# Variants of a minibinder against a molybdopterin synthase sulfur carrier subunit

The target is the molybdopterin synthase sulfur carrier subunit from Verrucomicrobiota.

Target sequence: MNSEERTVRLLLFAQARELLGFREHWVSVRAEETPREILERIAPGFFEKIPGARVSLDLEYCSWDAPVGDADEMAVLPPVSGG

Starting binder sequence: HMTYDEWLAELQSKKQILPEAQAVLAANERGAFAKYFDEDGFRAFADFLKRFIAKTKREIAELEAQ

Folding the sequences together gives this model.
Amino acid sequence: MNSEERTVRLLLFAQARELLGFREHWVSVRAEETPREILERIAPGFFEKIPGARVSLDLEYCSWDAPVGDADEMAVLPPVSGG
Amino acid sequence: HMTYDEWLAELQSKKQILPEAQAVLAANERGAFAKYFDEDGFRAFADFLKRFIAKTKREIAELEAQ
Repeated sequence: MNSEERTVRLLLFAQARELLGFREHWVSVRAEETPREILERIAPGFFEKIPGARVSLDLEYCSWDAPVGDADEMAVLPPVSGG
Repeated sequence: HMTYDEWLAELQSKKQILPEAQAVLAANERGAFAKYFDEDGFRAFADFLKRFIAKTKREIAELEAQ
């Protein structure tokens, strides 16, 4: 009764790209997973190294703790001042 | 259909997001992120930001047309 896995295009920029060594990768996710959970399994320790990174789903900023749902694209963006 | 209060909150949120995204694009064009990118990375980030901005502008226009 769990959600089936689906594929999301993961885009990394700036510090995240440098840390992980790729710009683009397709990741298997479940719809109830959050971007935080996804990043923690792909890159353990990510948030200790890049505190304040932001995330978007289908070109809209979202909470790290909102479910990925049916989004097709997730982007990890550099921290911005004032944020 | 949204209530007036929901519509206003959504519109104001997107109007705040748009100039922030435009500022990040301008910073990228000035090389603010150059230490993290080769040429392909710089271009890919610019392309992403342009798509983000275009979508945000479309959403503002759709909200204002209601």

All structures and binding effects described here are computed rather than measured.

(1) The binder variant F45Q is predicted to bind the target less well than the starting design. In the binder's third helix, F45 rests against target F13, L77 and P78, whereas Q45 cannot be placed reliably. A polar amide is probably a poor match for this nonpolar patch. The starting design remains the current lead.

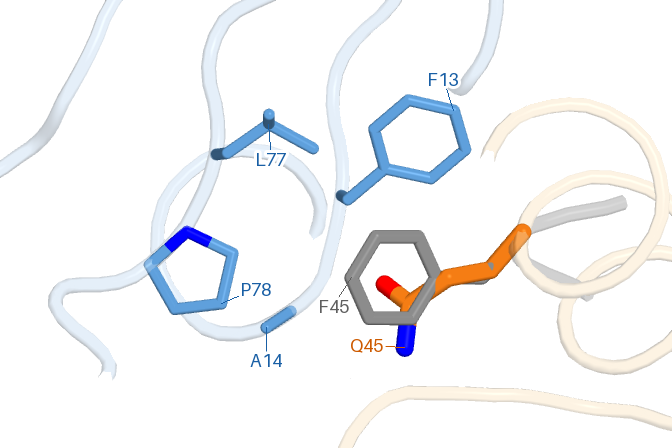
F45Q with target F13, A14, L77 and P78; close-ups show the old side chain in gray, the new one in orange and target residues in blue. Each close-up shows one of several predicted models, with close polar atoms joined by dashes; a bond that most other predictions lack is treated as absent in the text.

(2) Versus the current lead, A44R is predicted to bind about equally well. A44, in binder helix 3, touches target R23, and arginine puts a second positive charge beside that residue. Binder D40 meanwhile gains a salt bridge to the same target arginine, which may offset the repulsion. The edit is not kept.

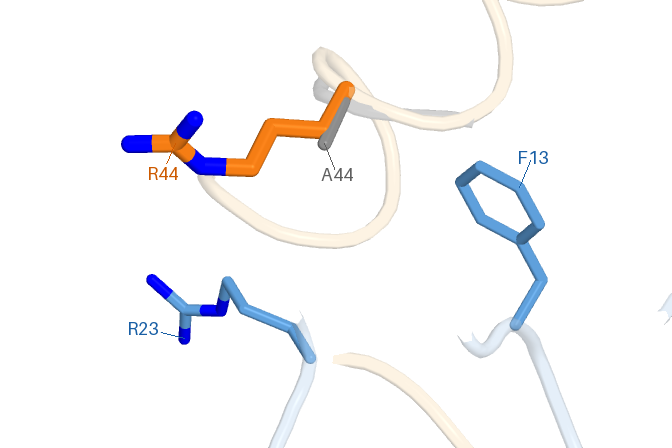
A44R with target F13 and R23.

(3) With D40E, the binder is expected to perform like the current lead. D40, in binder helix 3, only grazes target R23, while glutamate, longer by one methylene, forms a salt bridge with it. Competition with water may leave such a pair with little net benefit. The binder keeps D40.

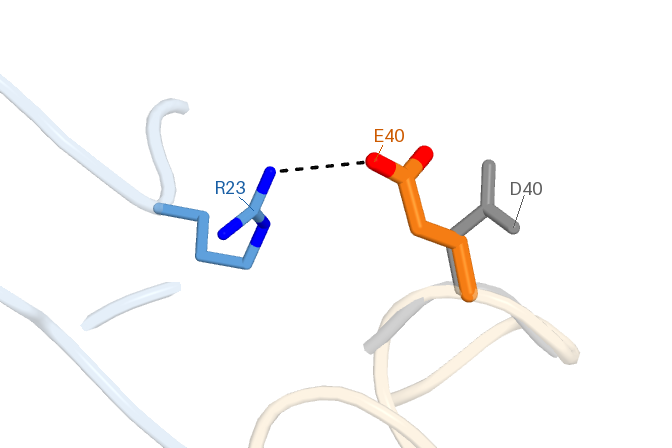
D40E beside target R23.

(4) The F52M variant gives a predicted gain in affinity. F52, in binder helix 3, lies against target L59, E60 and Y61; methionine keeps L59 and Y61 but leaves the acidic E60. Elsewhere, binder V24 and F33 gain contacts with target V80 and A14, respectively, and binder A44 parts from target R23. A flexible hydrophobic chain may fit here better than a rigid ring and let the binder settle differently. This variant becomes the current lead.

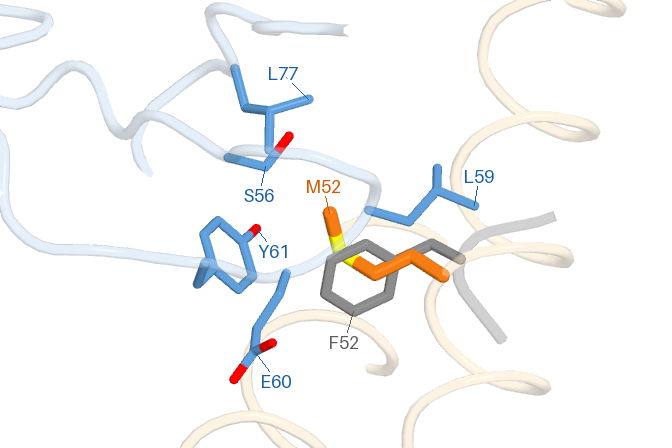
F52M with target S56, L59, E60, Y61 and L77.

(5) Modelling estimates that E59Q strengthens binding. E59, in binder helix 3, holds a negative charge near target E60, and the neutral glutamine forms a hydrogen bond with that carboxylate instead. Binder K55 also gains packing against target E60, while binder D38 loses its salt bridge to target R17. Replacing repulsion with a hydrogen bond is the likely benefit. The edit joins F52M in the current lead.

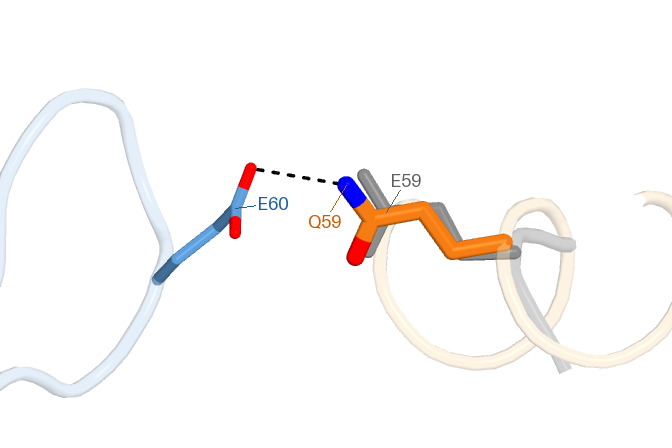
E59Q beside target E60.

(6) For F45R, the computed verdict is impaired binding. Binder F45 contacts target F13, L77 and P78, of which arginine retains only F13. Placing a charged group by this nonpolar surface is probably costly, in line with the result for glutamine. The edit is dropped.

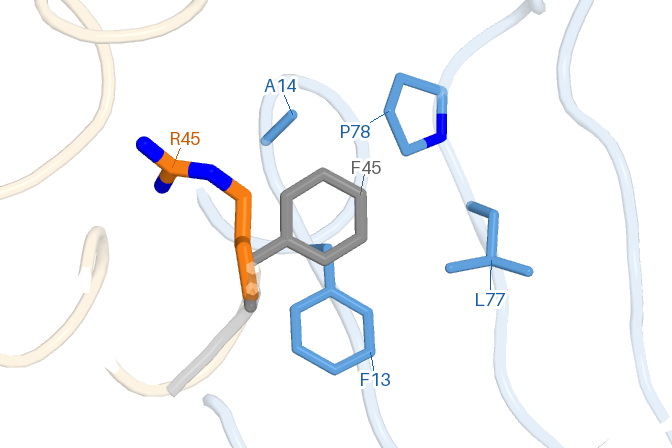
F45R with target F13, A14, L77 and P78.

(7) Against this target, V24F is predicted to be a weaker binder than the current lead. V24, in binder helix 1, touches target V80, and phenylalanine reaches target P78 as well. Salt bridges also appear from binder D38 to target R17 and from binder R51 to target E73. These added contacts do not explain the loss, although the ring may be too bulky for the site. The binder keeps V24.

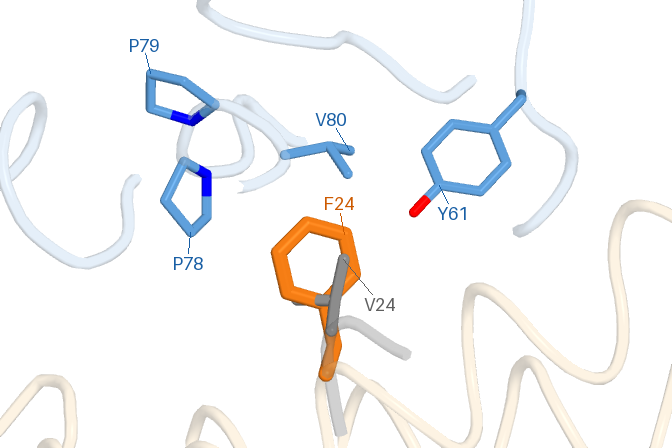
V24F with target Y61, P78, P79 and V80.

(8) Compared with the current lead, D40A is modelled to bind about as well. Binder D40 has only a marginal contact with target R23, and alanine has no persistent partner on the target. The aspartate therefore seems to contribute little to binding. The edit is not carried forward.

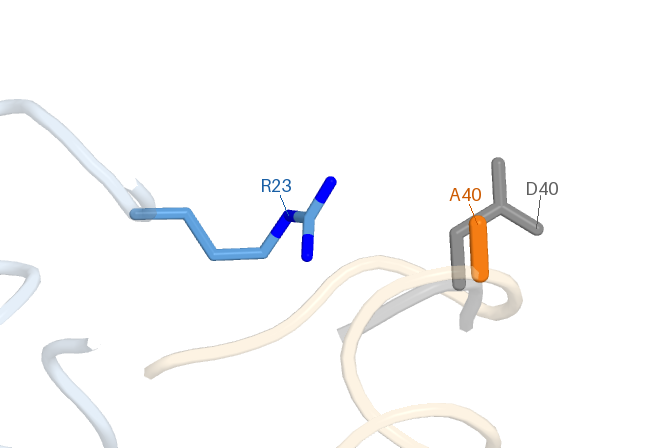
D40A near target R23.

(9) With F45M, the binder is predicted to match the current lead. Methionine preserves the contacts of binder F45 with target F13 and P78 but gives up target L77. This suggests that neither an aromatic ring nor the L77 contact is essential, provided a hydrophobic side chain covers the rest of the patch. F45 stays in the binder.

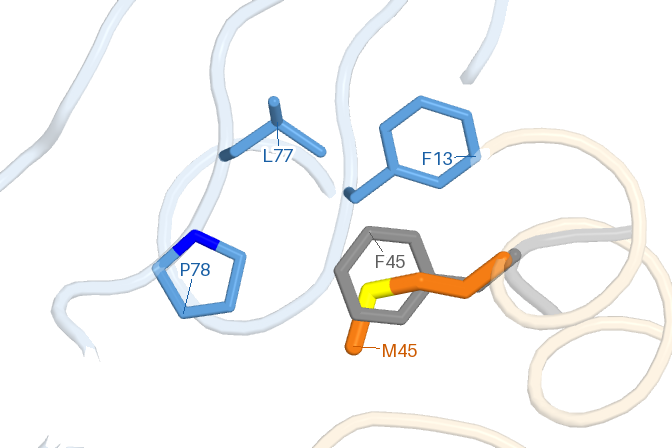
F45M with target F13, L77 and P78.

(10) The D38E variant leaves predicted affinity about the same. In the current lead, the binder loop residue D38 forms a salt bridge with target R23; glutamate pairs with target R17 instead. Exchanging one arginine partner for another appears to be an even trade, and the edit is not kept.

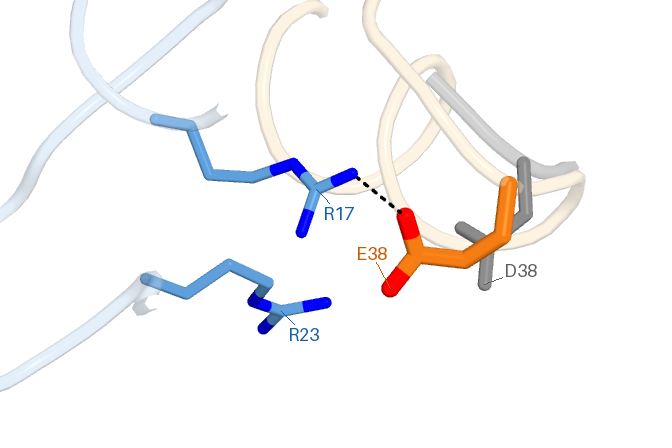
D38E with target R17 and R23.

(11) Modelling estimates that V24N diminishes binding. Binder V24 makes a nonpolar contact with target V80, which asparagine exchanges for a hydrogen bond to target Y61. That bond probably does not repay the lost packing and the cost of removing water from the amide. Together with V24F, this points to a preference for a compact hydrophobic residue. The edit is dropped.

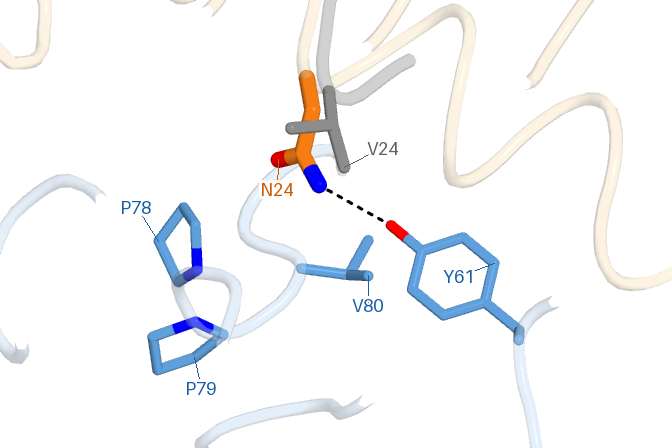
V24N with target Y61, P78, P79 and V80.

(12) For F37Q, the computed verdict is improved binding. The binder loop residue F37 lies against target F13, A14 and R17, whereas glutamine touches only A14. The contacts alone do not account for the gain; a flexible polar side chain may simply be easier to accommodate in this loop near the target arginine. The edit is added to the current lead.

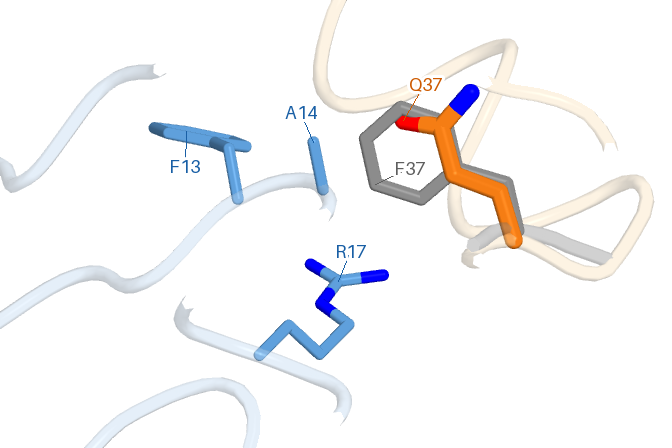
F37Q with target F13, A14 and R17.

(13) The F45Y variant is predicted to be about as good a binder as the current lead. Tyrosine keeps the contacts of binder F45 with target F13 and P78 but not L77. Binder F48 loses contact with target L11, and binder R51 gains a salt bridge to target E73 while approaching the like charge of target R9. The ring apparently preserves the packing that matters, and the other shifts may cancel. The edit is not kept.

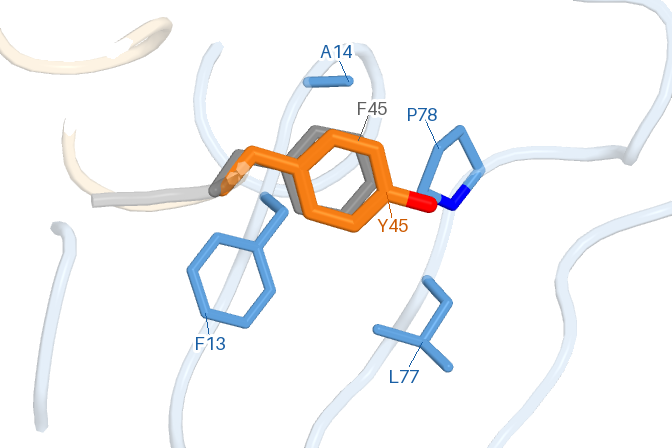
F45Y with target F13, A14, L77 and P78.

(14) Versus the current lead, E20Q/F45L is predicted to bind better. In binder helix 1, the salt bridge from E20 to target R54 becomes a hydrogen bond from Q20. Binder L45 covers target F13 and P78 but lacks the L77 contact of phenylalanine, and binder Q37 loses its contact with target A14. Leucine suits the nonpolar patch, but the contacts do not show why the pair is favored, and neither edit can be credited alone. Both enter the current lead.

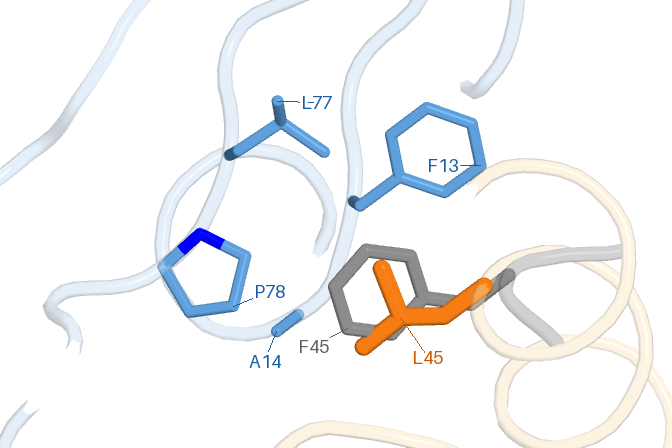
F45L with target F13, A14, L77 and P78.

(15) With D40P/A44T, the binder is expected to underperform the current lead. Binder D40 grazes target R17, and proline makes no lasting contact. Binder A44 lightly touches target F13 and R17, and threonine only F13. Elsewhere, binder Q37 gains a backbone hydrogen bond to target R17, binder F42 meets target R23, and binder R43 nears the like-charged target R9. That repulsion, or a disturbance of helix 3 by proline or the β-branched threonine, could be responsible, but the effects cannot be separated. Neither edit is kept.

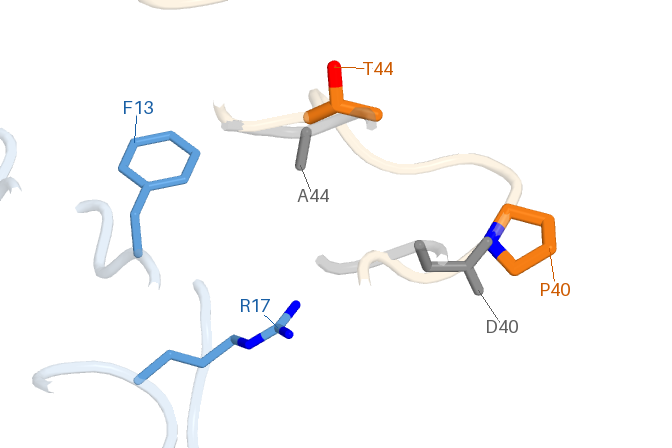
D40P/A44T with target F13 and R17.

(16) The D40E variant, now made in the current lead, shows about the same predicted affinity. Binder D40 is only just in contact with target R17, whereas glutamate forms salt bridges with both target R17 and R23. As in trial 3, extra charge pairing here brings no evident benefit, perhaps because these flexible side chains are already well hydrated. The binder keeps D40.

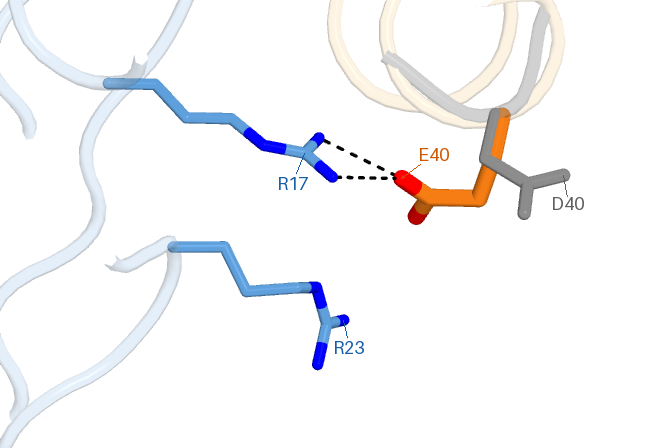
D40E with target R17 and R23.

(17) Modelling estimates that D38N leaves binding essentially unchanged. Aspartate and asparagine at this binder loop position both make only a glancing contact with target R17. The negative charge thus seems dispensable in the current lead. The edit is not carried forward.

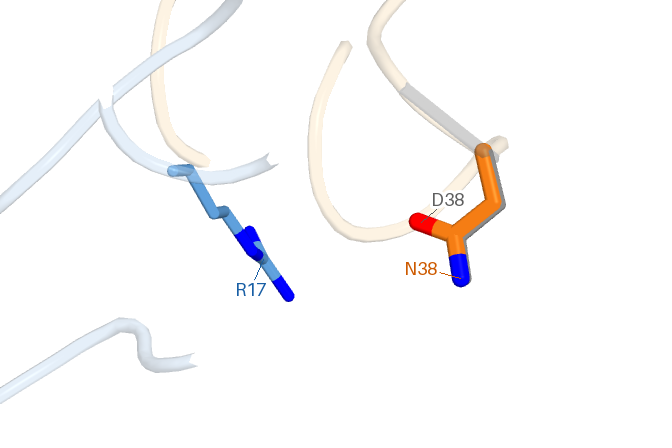
D38N beside target R17.

(18) For A26R, the computed verdict is roughly equivalent binding. Neither alanine nor arginine at this position in binder helix 1 contacts the target consistently, which probably explains why a large change in size and charge is tolerated. The current lead is unchanged.

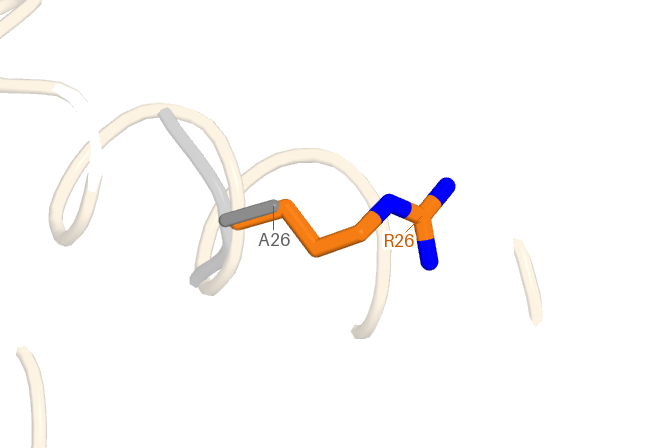
A26R, with no target residue close enough to be drawn.

The best design overall is that of trial 14, which carries E20Q/F37Q/F45L/F52M/E59Q. It is predicted to bind far better than the starting design, and its interface is modelled with confidence.

Final binder sequence: HMTYDEWLAELQSKKQILPQAQAVLAANERGAFAKYQDEDGFRALADFLKRMIAKTKRQIAELEAQ

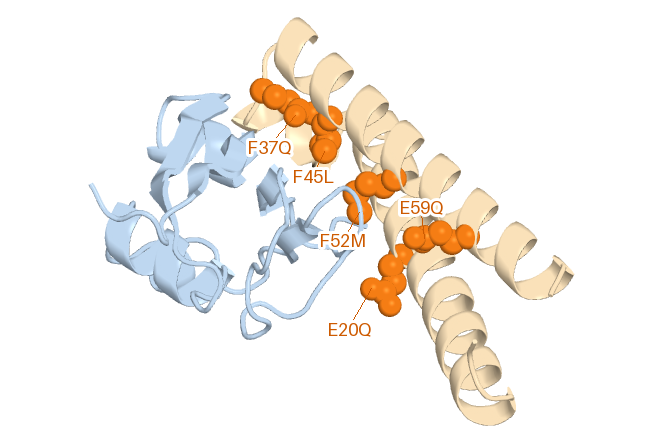
The final complex, with the target in pale blue, the binder in pale orange and side chains that differ from the start as orange spheres.

The predictions favor a hydrophobic face on binder helix 3. L45 covers target F13 and P78; F48 spans target L11, F13, L59, A75 and L77; and M52 meets target L59, Y61 and L77. Binder position 45 accepts phenylalanine, methionine or tyrosine, and leucine in the presence of Q20, while position 52 prefers methionine to phenylalanine. Around this core, binder I17 rests on target Y61, V24 on target V80, F33 on target A14 and P78, and Y36 on target A14, Q15 and E18. The roles of binder I17, F33, Y36 and F48 are inferred from contacts alone.

Among polar contacts, the predictions favor positive or neutral hydrogen-bond donors around target E60, supplied by binder K14, K55 and Q59. Binder Q20 provides a hydrogen bond to target R54, and glutamine is preferred to phenylalanine at binder position 37. Extra salt bridges to target R17 and R23 offer little predicted benefit. The binder features to avoid are a negative charge at position 59, a strongly polar or charged side chain at 45, a bulky or polar one at 24, and proline at 40 combined with threonine at 44.